# A minibinder against a ChrR-like cupin domain

The starting design is a 79-residue helical minibinder that lays its fourth helix across strands of the target, a ChrR-like cupin domain-containing protein from Pseudomonadota. All structures and outcomes here are computed, and none has been measured.

Target sequence: MKKFLSIFTFFALVPFLLAQESEEGFARLTPDQMEWTVRENGTSFVLLEGAPGAEGFYVYRVKSPPGTFTTPHYHSKDRYVTVIAGTWHTGFNADGDPENTVPLGPGSYVKHPAGGVHYDGAKDEEVIVEIRGIGPVESVYLEQ

Starting binder: MLFRDKLERLQLAVLKDAGSEEAKKMFEEFAKEYGLEGKMTYEEFVELAKEYHKDGNSEENMIKFVQFIQEIILEDMDK

Predicted complex (target, then binder):
């Protein structure tokens, strides 16, 4: 006289990928809308996505005035660079001499690998580069 | 949503009610997204937002606030 019915159906709720039909989450930014932070040496920065010091994907731009070079340094993670405007002059290792660089024009792609010592900058014209990667990333400058 | 838009929403929430749990949570999420944890406390952000707002919410004041917060976020990058 005992009847056990036990039809348990455990439906795991499978998340569905849904297409978005709204403008939410989209971003469009023209050069005129960029709000650059300018340092004392004229080097300028603007965030486009996330931040390099935070976890997750980041995108930002660096604007370098003529004659501005970084000193030899490396990053704790890979960084990916696209030249947006001007000619970006890149060197590697602890050399630091602007004359020991190769010129990279607009549209050029560069990967700076984690731990890879490099230096770069602008010579005769202003340079804009876009940098992206997965943070957090640290920059370590060698002693001068 | 762009960095400028997120900062503006946060600033407005703080100026409306800095003591609210909602404004505090918004700041915590913002600070995590932009790497401000350990660089700026909520109390410091509130004081900055009030200072930039004291003359009104002009576009010029908002741009200055954006530039200042962005400098803090990027201070250790690309020297």

From that helix, binder Gln67 and Gln70 hydrogen-bond to the target backbone, while Leu74 rests against target Phe45, Leu47, Pro52 and Tyr60. Near the binder's N-terminus, Phe3 touches target Leu47 and Arg4 forms a salt bridge with target Glu35. The binder's tail reaches target Arg39 and Tyr141.

Every substitution is made in the binder. Each variant is compared with the parent sequence, meaning the best design so far.

## Variant 1

What is the expected effect of Ile63 to Val on binding?

Result: Essentially none is expected, and the parent stays. Ile63, in the fourth helix, packs against target Glu35, which the shorter valine only grazes. That packing apparently contributes little.

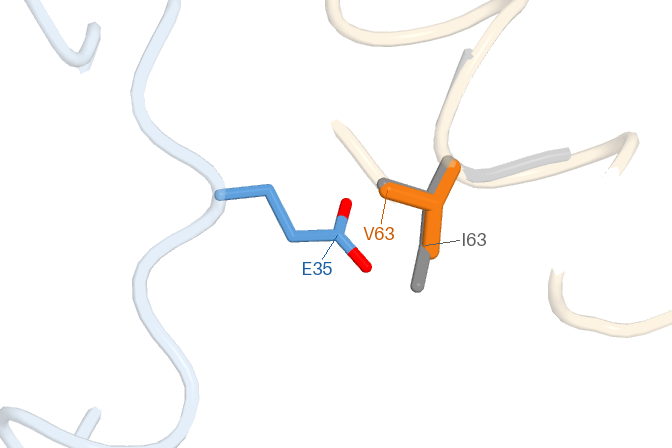
Ile63 to Val beside target Glu35, with the old side chain gray, the new one orange and target residues blue. Dashes in these pictures mark polar contacts in a single prediction; only those that persist from model to model count as bonds in the text.

## Variant 2

Does Lys50 to Arg weaken or strengthen the association?

Result: It is predicted to do neither, and is not kept. The positive charge is conserved, and neither side chain makes lasting contact with the target from this spot in the third helix.

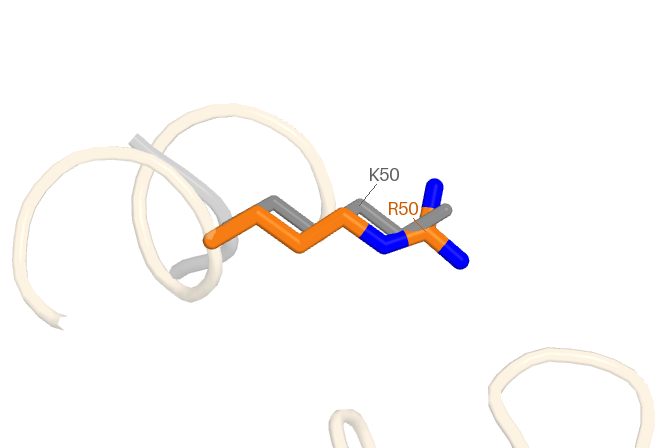
Lys50 to Arg, with no target residue near enough to draw.

## Variant 3

Are Arg4 to Trp, Gly35 to Phe and Gln67 to Arg together favourable or unfavourable?

Result: Strongly unfavourable in the prediction, and they are dropped. The binder has no reliable placement, so its new contacts cannot be read. Tryptophan cannot reproduce Arg4's salt bridge to target Glu35, and phenylalanine adds bulk to a binder loop skirting target Gly53 and Ala54. Gln67's hydrogen bond to the backbone of target Trp36 is also at stake, but no one substitution can be blamed.

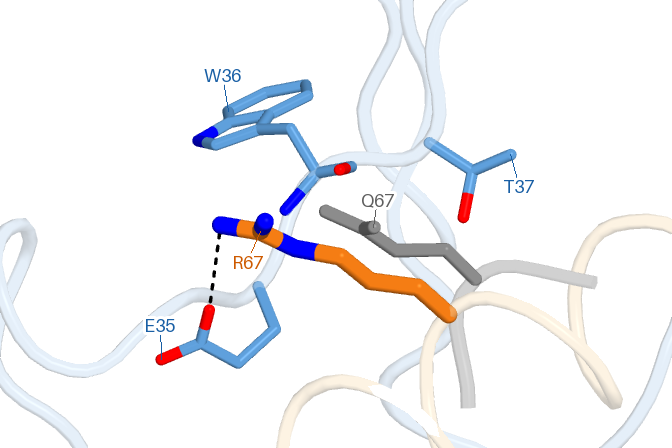
Gln67 to Arg with target Glu35, Trp36 and Thr37.

## Variant 4

Do Ile63 to Thr, Leu74 to Met and Lys79 to Phe cost anything in binding?

Result: No, they gain predicted binding, and this becomes the parent sequence. Thr63 still packs against target Glu35 and adds a hydrogen bond that isoleucine cannot make. Met74 retains leucine's contacts. At the binder's C-terminus, Phe79 gives up lysine's contacts with target Tyr141 to lie against target Arg39, Thr43, Phe45, Tyr60 and Val62.

A hydroxyl suits an acidic neighbour, and a ring suits a largely hydrophobic patch. Either could explain the gain, but the three substitutions are not separated.

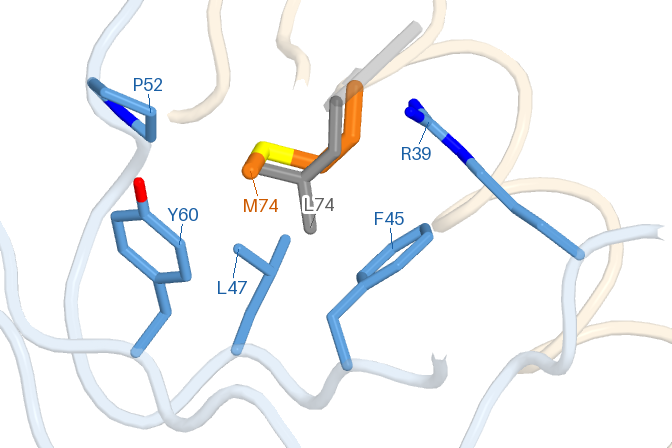
Leu74 to Met among target Arg39, Phe45, Leu47, Pro52 and Tyr60.

## Variant 5

How is Glu71 to Leu expected to affect binding?

Result: It is expected to diminish binding, so Glu71 stays in the fourth helix. Leucine keeps the contact with target Thr37 and also reaches target Phe45. However, binder Gln67 loses its packing on target Trp36 and its backbone hydrogen bond to target Thr37. The extra hydrophobic contact may come at the price of unsettling the helix's fit.

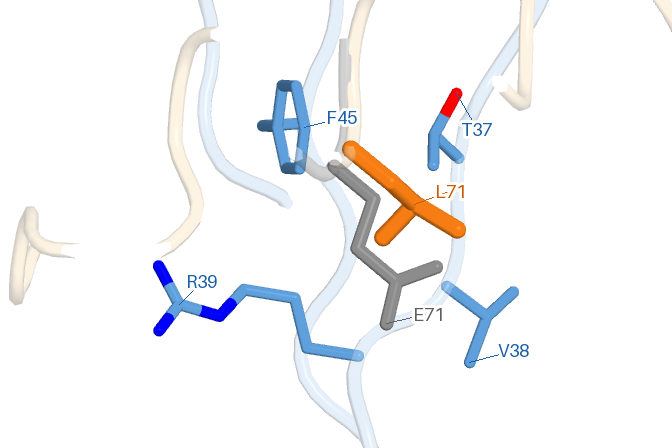
Glu71 to Leu near target Thr37, Val38, Arg39 and Phe45.

## Variant 6

Do Glu33 to Met, Gln70 to Glu and Asp78 to Glu strengthen or weaken the association?

Result: They weaken the modelled association and are discarded. Glu70 keeps a hydrogen bond to target Thr37 but loses glutamine's bonds to the backbone of target Glu35 and Leu47. This is a plausible cause, since an amide can donate hydrogen bonds and a carboxylate cannot. Glu78 also loses aspartate's salt bridge to target Arg39, though it adds a backbone hydrogen bond to target Tyr141. Position 33, in the second helix, remains marginal to the interface.

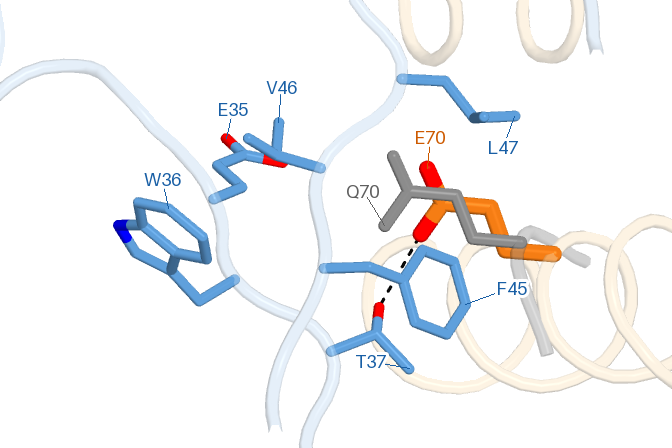
Gln70 to Glu with target Glu35, Thr37, Phe45 and Leu47.

## Variant 7

Is the combination of Phe3 to Tyr, Gln70 to Arg and Glu75 to Arg favourable or unfavourable?

Result: It is computed to be very unfavourable, and the parent stands. Tyr3 loses phenylalanine's hold on target Leu47. Arg70 still bonds to the backbone of target Glu35, but no longer to target Thr37 or Leu47, perhaps because it is too long for glutamine's site. Binder Thr63 also parts from target Glu35, while position 75 only brushes target Arg39 before and after. The blame cannot be apportioned.

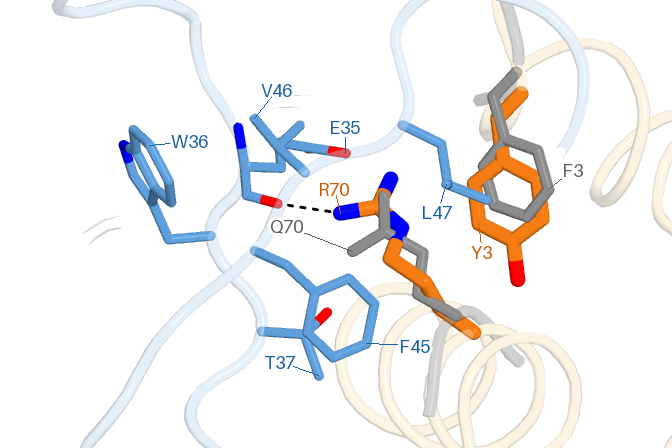
Gln70 to Arg and Phe3 to Tyr near target Glu35, Thr37, Phe45 and Leu47.

## Variant 8

Does Glu33 to Ala cost any binding?

Result: No, predicted binding holds, though without a gain the parent stays. Both side chains merely skim the target loop at Gly50, Ala51 and Ala54, so trimming this one removes little.

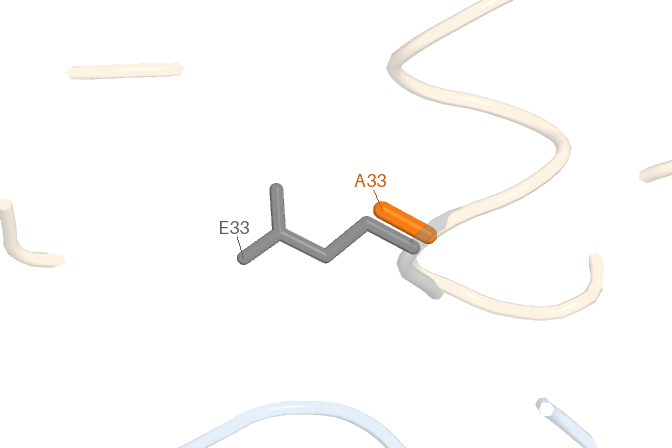
Glu33 to Ala, with no target residue close enough to show.

## Variant 9

What effect on binding is expected from Leu2 to Thr?

Result: It is expected to enhance binding, and this becomes the parent sequence. Threonine packs against target Ala27 and Leu29 just as leucine does, but binder Met1 now forms a backbone-to-backbone hydrogen bond with target Phe26. Threonine is β-branched and favours extended conformations, which may help the N-terminus line up with this target loop.

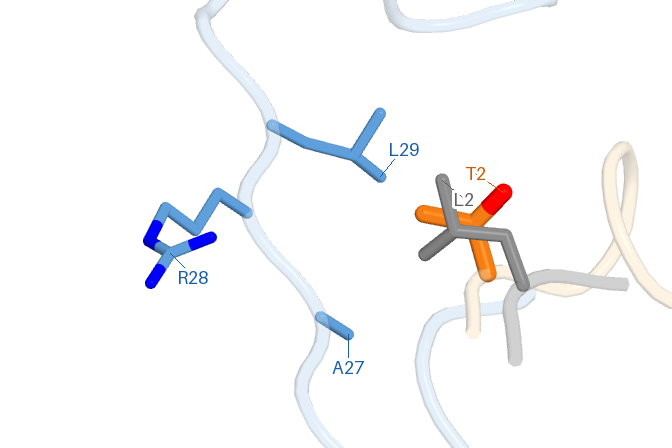
Leu2 to Thr beside target Ala27, Arg28 and Leu29.

## Variant 10

Do Tyr34 to Ile, Gln67 to Arg and Phe79 to Trp weaken or strengthen the association?

Result: They weaken it in the prediction and are not retained. Ile34 preserves the second helix's contact with target Gly50, and Arg67 preserves glutamine's contacts with target Trp36 and Thr37. In this parent, Phe79 touches target Thr43 and Val62 and makes a backbone hydrogen bond to target Arg79. Trp79 keeps only the Val62 contact. The larger ring may fit poorly, although it is not tested alone.

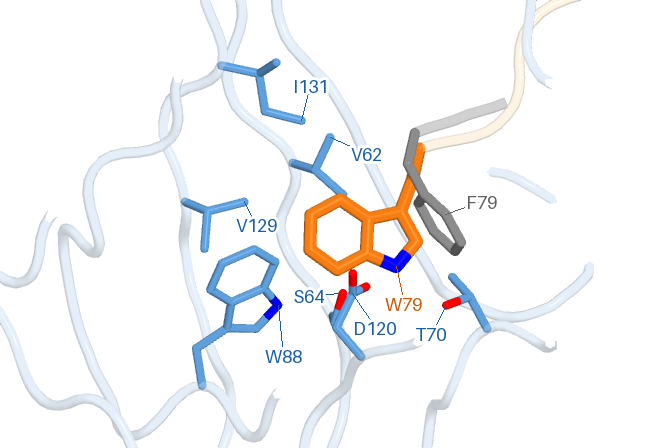
Phe79 to Trp among target Val62, Ser64, Trp88 and Ile131.

## Variant 11

Are Glu33 to Ala, Lys50 to Arg and Asp78 to Asn favourable or unfavourable?

Result: Neither; they look neutral in the model, and the parent is unchanged. In this parent, Glu33 lies near the like-charged target Glu49, yet removing its charge brings no evident benefit. Arg50 remains off the interface, and Asn78 packs against target Tyr141 as aspartate does.

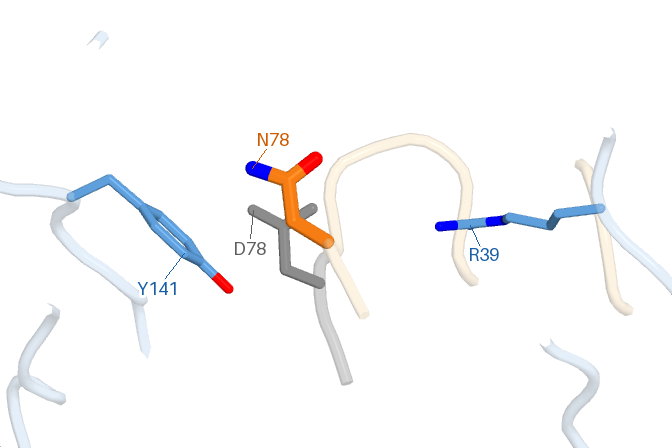
Asp78 to Asn with target Arg39 and Tyr141.

## Variant 12

Is there a binding cost to Leu48 to Lys, Met77 to His and Asp78 to Asn?

Result: No cost is predicted, but no gain either, so none is adopted. Position 48, in the third helix, has no persistent target contact, and Asn78 stays against target Tyr141. In the tail, His77 trades methionine's packing on target Gly53 and Val137 for hydrogen bonds to target Tyr60 and Arg79. Binder Glu71 gains a salt bridge to target Arg39, while Phe79 leaves target Thr43. These changes may offset one another.

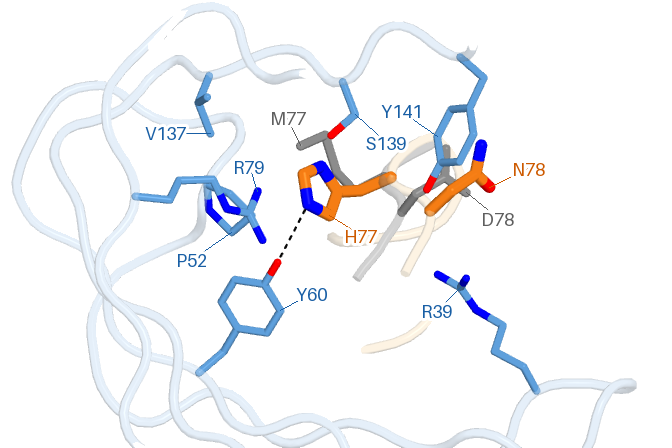
Met77 to His and Asp78 to Asn near target Arg39, Pro52, Tyr60, Arg79 and Tyr141.

## Variant 13

What should Phe3 to His do to binding?

Result: It is expected to diminish binding, so Phe3 remains in the first helix. Histidine still touches target Leu47 and even hydrogen-bonds to its backbone, but binder Gln70 loses its packing on target Phe45. Together with Tyr3's lost contact in variant 7, this suggests that the leucine is best matched by a wholly nonpolar ring.

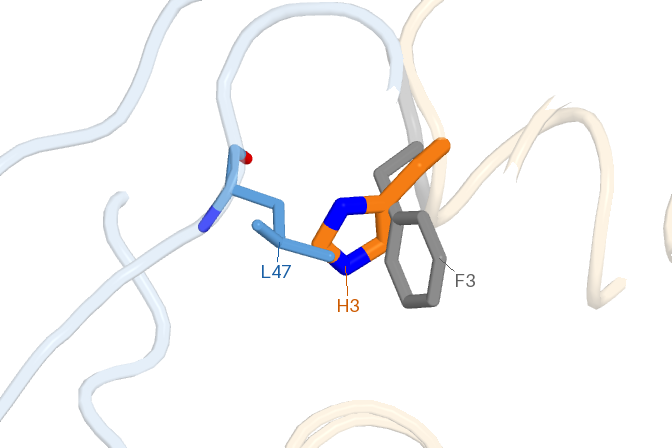
Phe3 to His against target Leu47.

## Variant 14

Does Asp78 to Asn alone weaken or strengthen the association?

Result: It does neither in the model, and Asp78 stays. Both residues rest against target Tyr141, so the negative charge seems dispensable here.

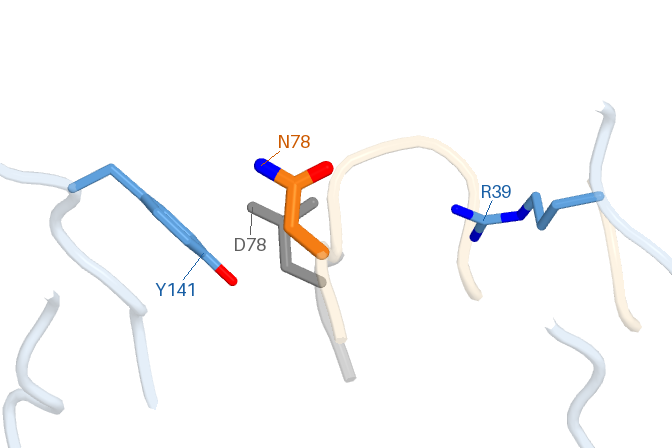
Asp78 to Asn beside target Arg39 and Tyr141.

## Variant 15

Is Met77 to His alone favourable or unfavourable?

Result: It is predicted to be neutral and is not carried forward. Histidine keeps the backbone hydrogen bond to target Arg39 and the packing on target Pro52 and Gly53. It loses target Val137 and bonds to the backbone of Gly53. Its polar partners differ from those in variant 12, suggesting that it has no single preferred fit.

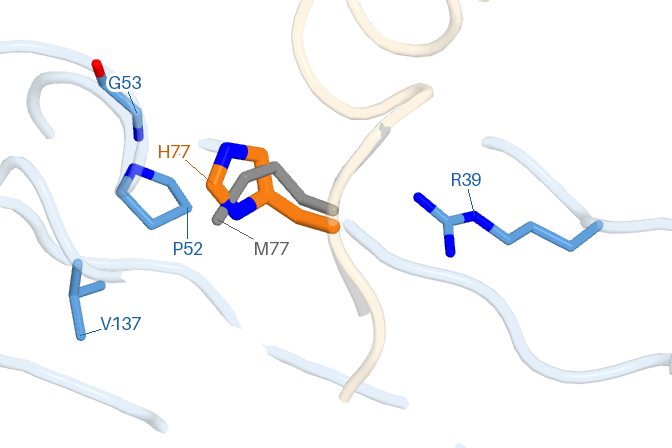
Met77 to His with target Arg39, Pro52, Gly53 and Val137.

## Variant 16

Do Thr2 to Arg, Arg4 to Pro and Tyr34 to Phe cost any binding?

Result: Yes, much predicted binding is lost, and the parent stands. Arg2 keeps target Leu29 but loses target Ala27, while Phe34 still touches target Gly50. Pro4 removes the salt bridge to target Glu35 and may distort the first helix. Binder Thr63 loses its hydrogen bond to the same glutamate, making this site a likely, though unisolated, source of the damage.

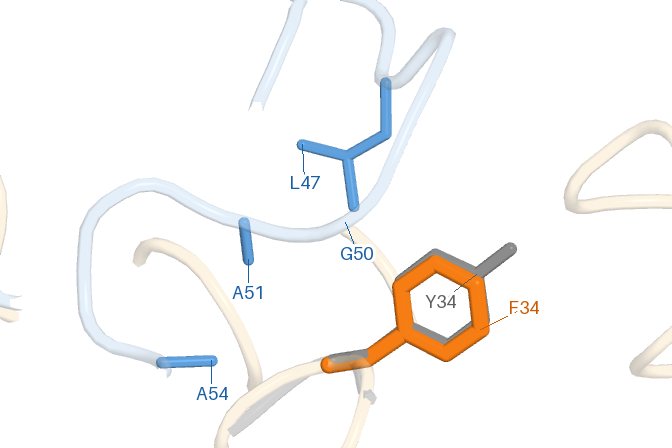
Tyr34 to Phe near target Leu47, Gly50, Ala51 and Ala54.

## Variant 17

What is the expected effect of Thr2 to Gly, Tyr34 to Gln and Met74 to Leu?

Result: They are expected to diminish binding sharply, and are dropped. Gly2 has no side chain to pack against target Ala27 and Leu29, although binder Met1 gains a backbone bond to target Gly25. Gln34 still meets target Gly50. Leu74 loses methionine's contact with target Tyr60, but leucine reaches that residue in the starting design, so it is not simply too short. The contacts do not fully explain so large a drop.

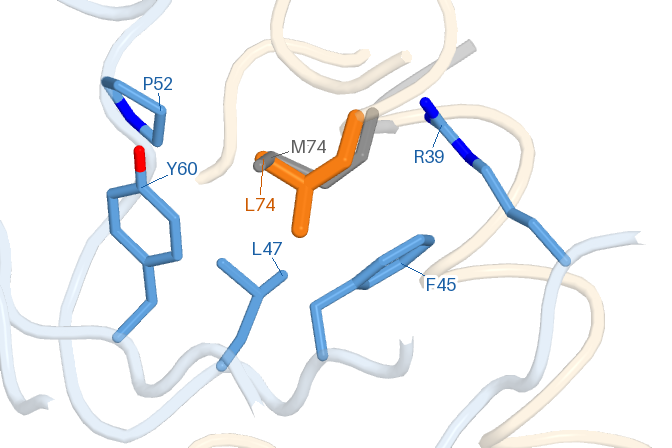
Met74 to Leu among target Arg39, Phe45, Leu47, Pro52 and Tyr60.

## The resulting design

The best design overall is variant 9, which carries Leu2 to Thr, Ile63 to Thr, Leu74 to Met and Lys79 to Phe. It is predicted to bind better than the starting design, with a confidently modelled interface.

Final binder: MTFRDKLERLQLAVLKDAGSEEAKKMFEEFAKEYGLEGKMTYEEFVELAKEYHKDGNSEENMTKFVQFIQEIIMEDMDF

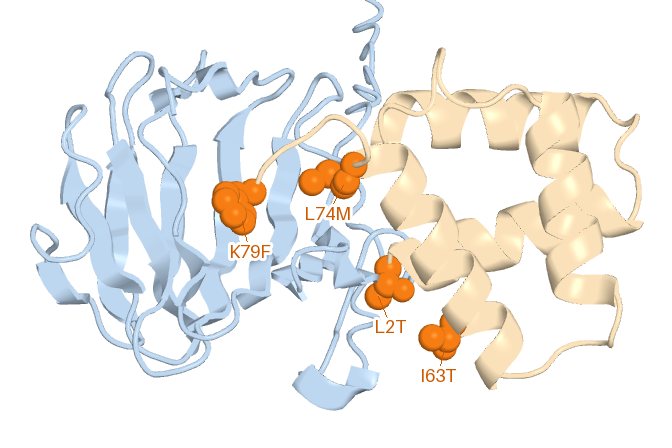
The whole final complex, with the target pale blue, the binder pale orange and side chains that differ from the start as orange spheres.

## What this target wants

The predictions favour nonpolar side chains over the target's Phe45, Leu47, Pro52, Tyr60 and Val62, supplied by binder Phe3, Ile73, Met74 and Phe79. Beside these, they favour polar partners for target Glu35 to Thr37: binder Arg4 for a salt bridge, and Thr63, Gln67 and Gln70 for hydrogen bonds. Threonine is favoured at binder position 2, against target Ala27 and Leu29. Only positions 2, 3 and 71 show an effect in single substitutions, so the other preferences are less certain.

The predictions argue against histidine at binder position 3 and leucine at 71. More tentatively, they disfavour a charge at 70, tryptophan at 79, and giving up Thr2 or Arg4. Binder positions 33, 48, 50, 77 and 78 appear tolerant, but offer no clear gain. An added contact is no guarantee of better predicted binding, especially when a neighbouring residue loses its own.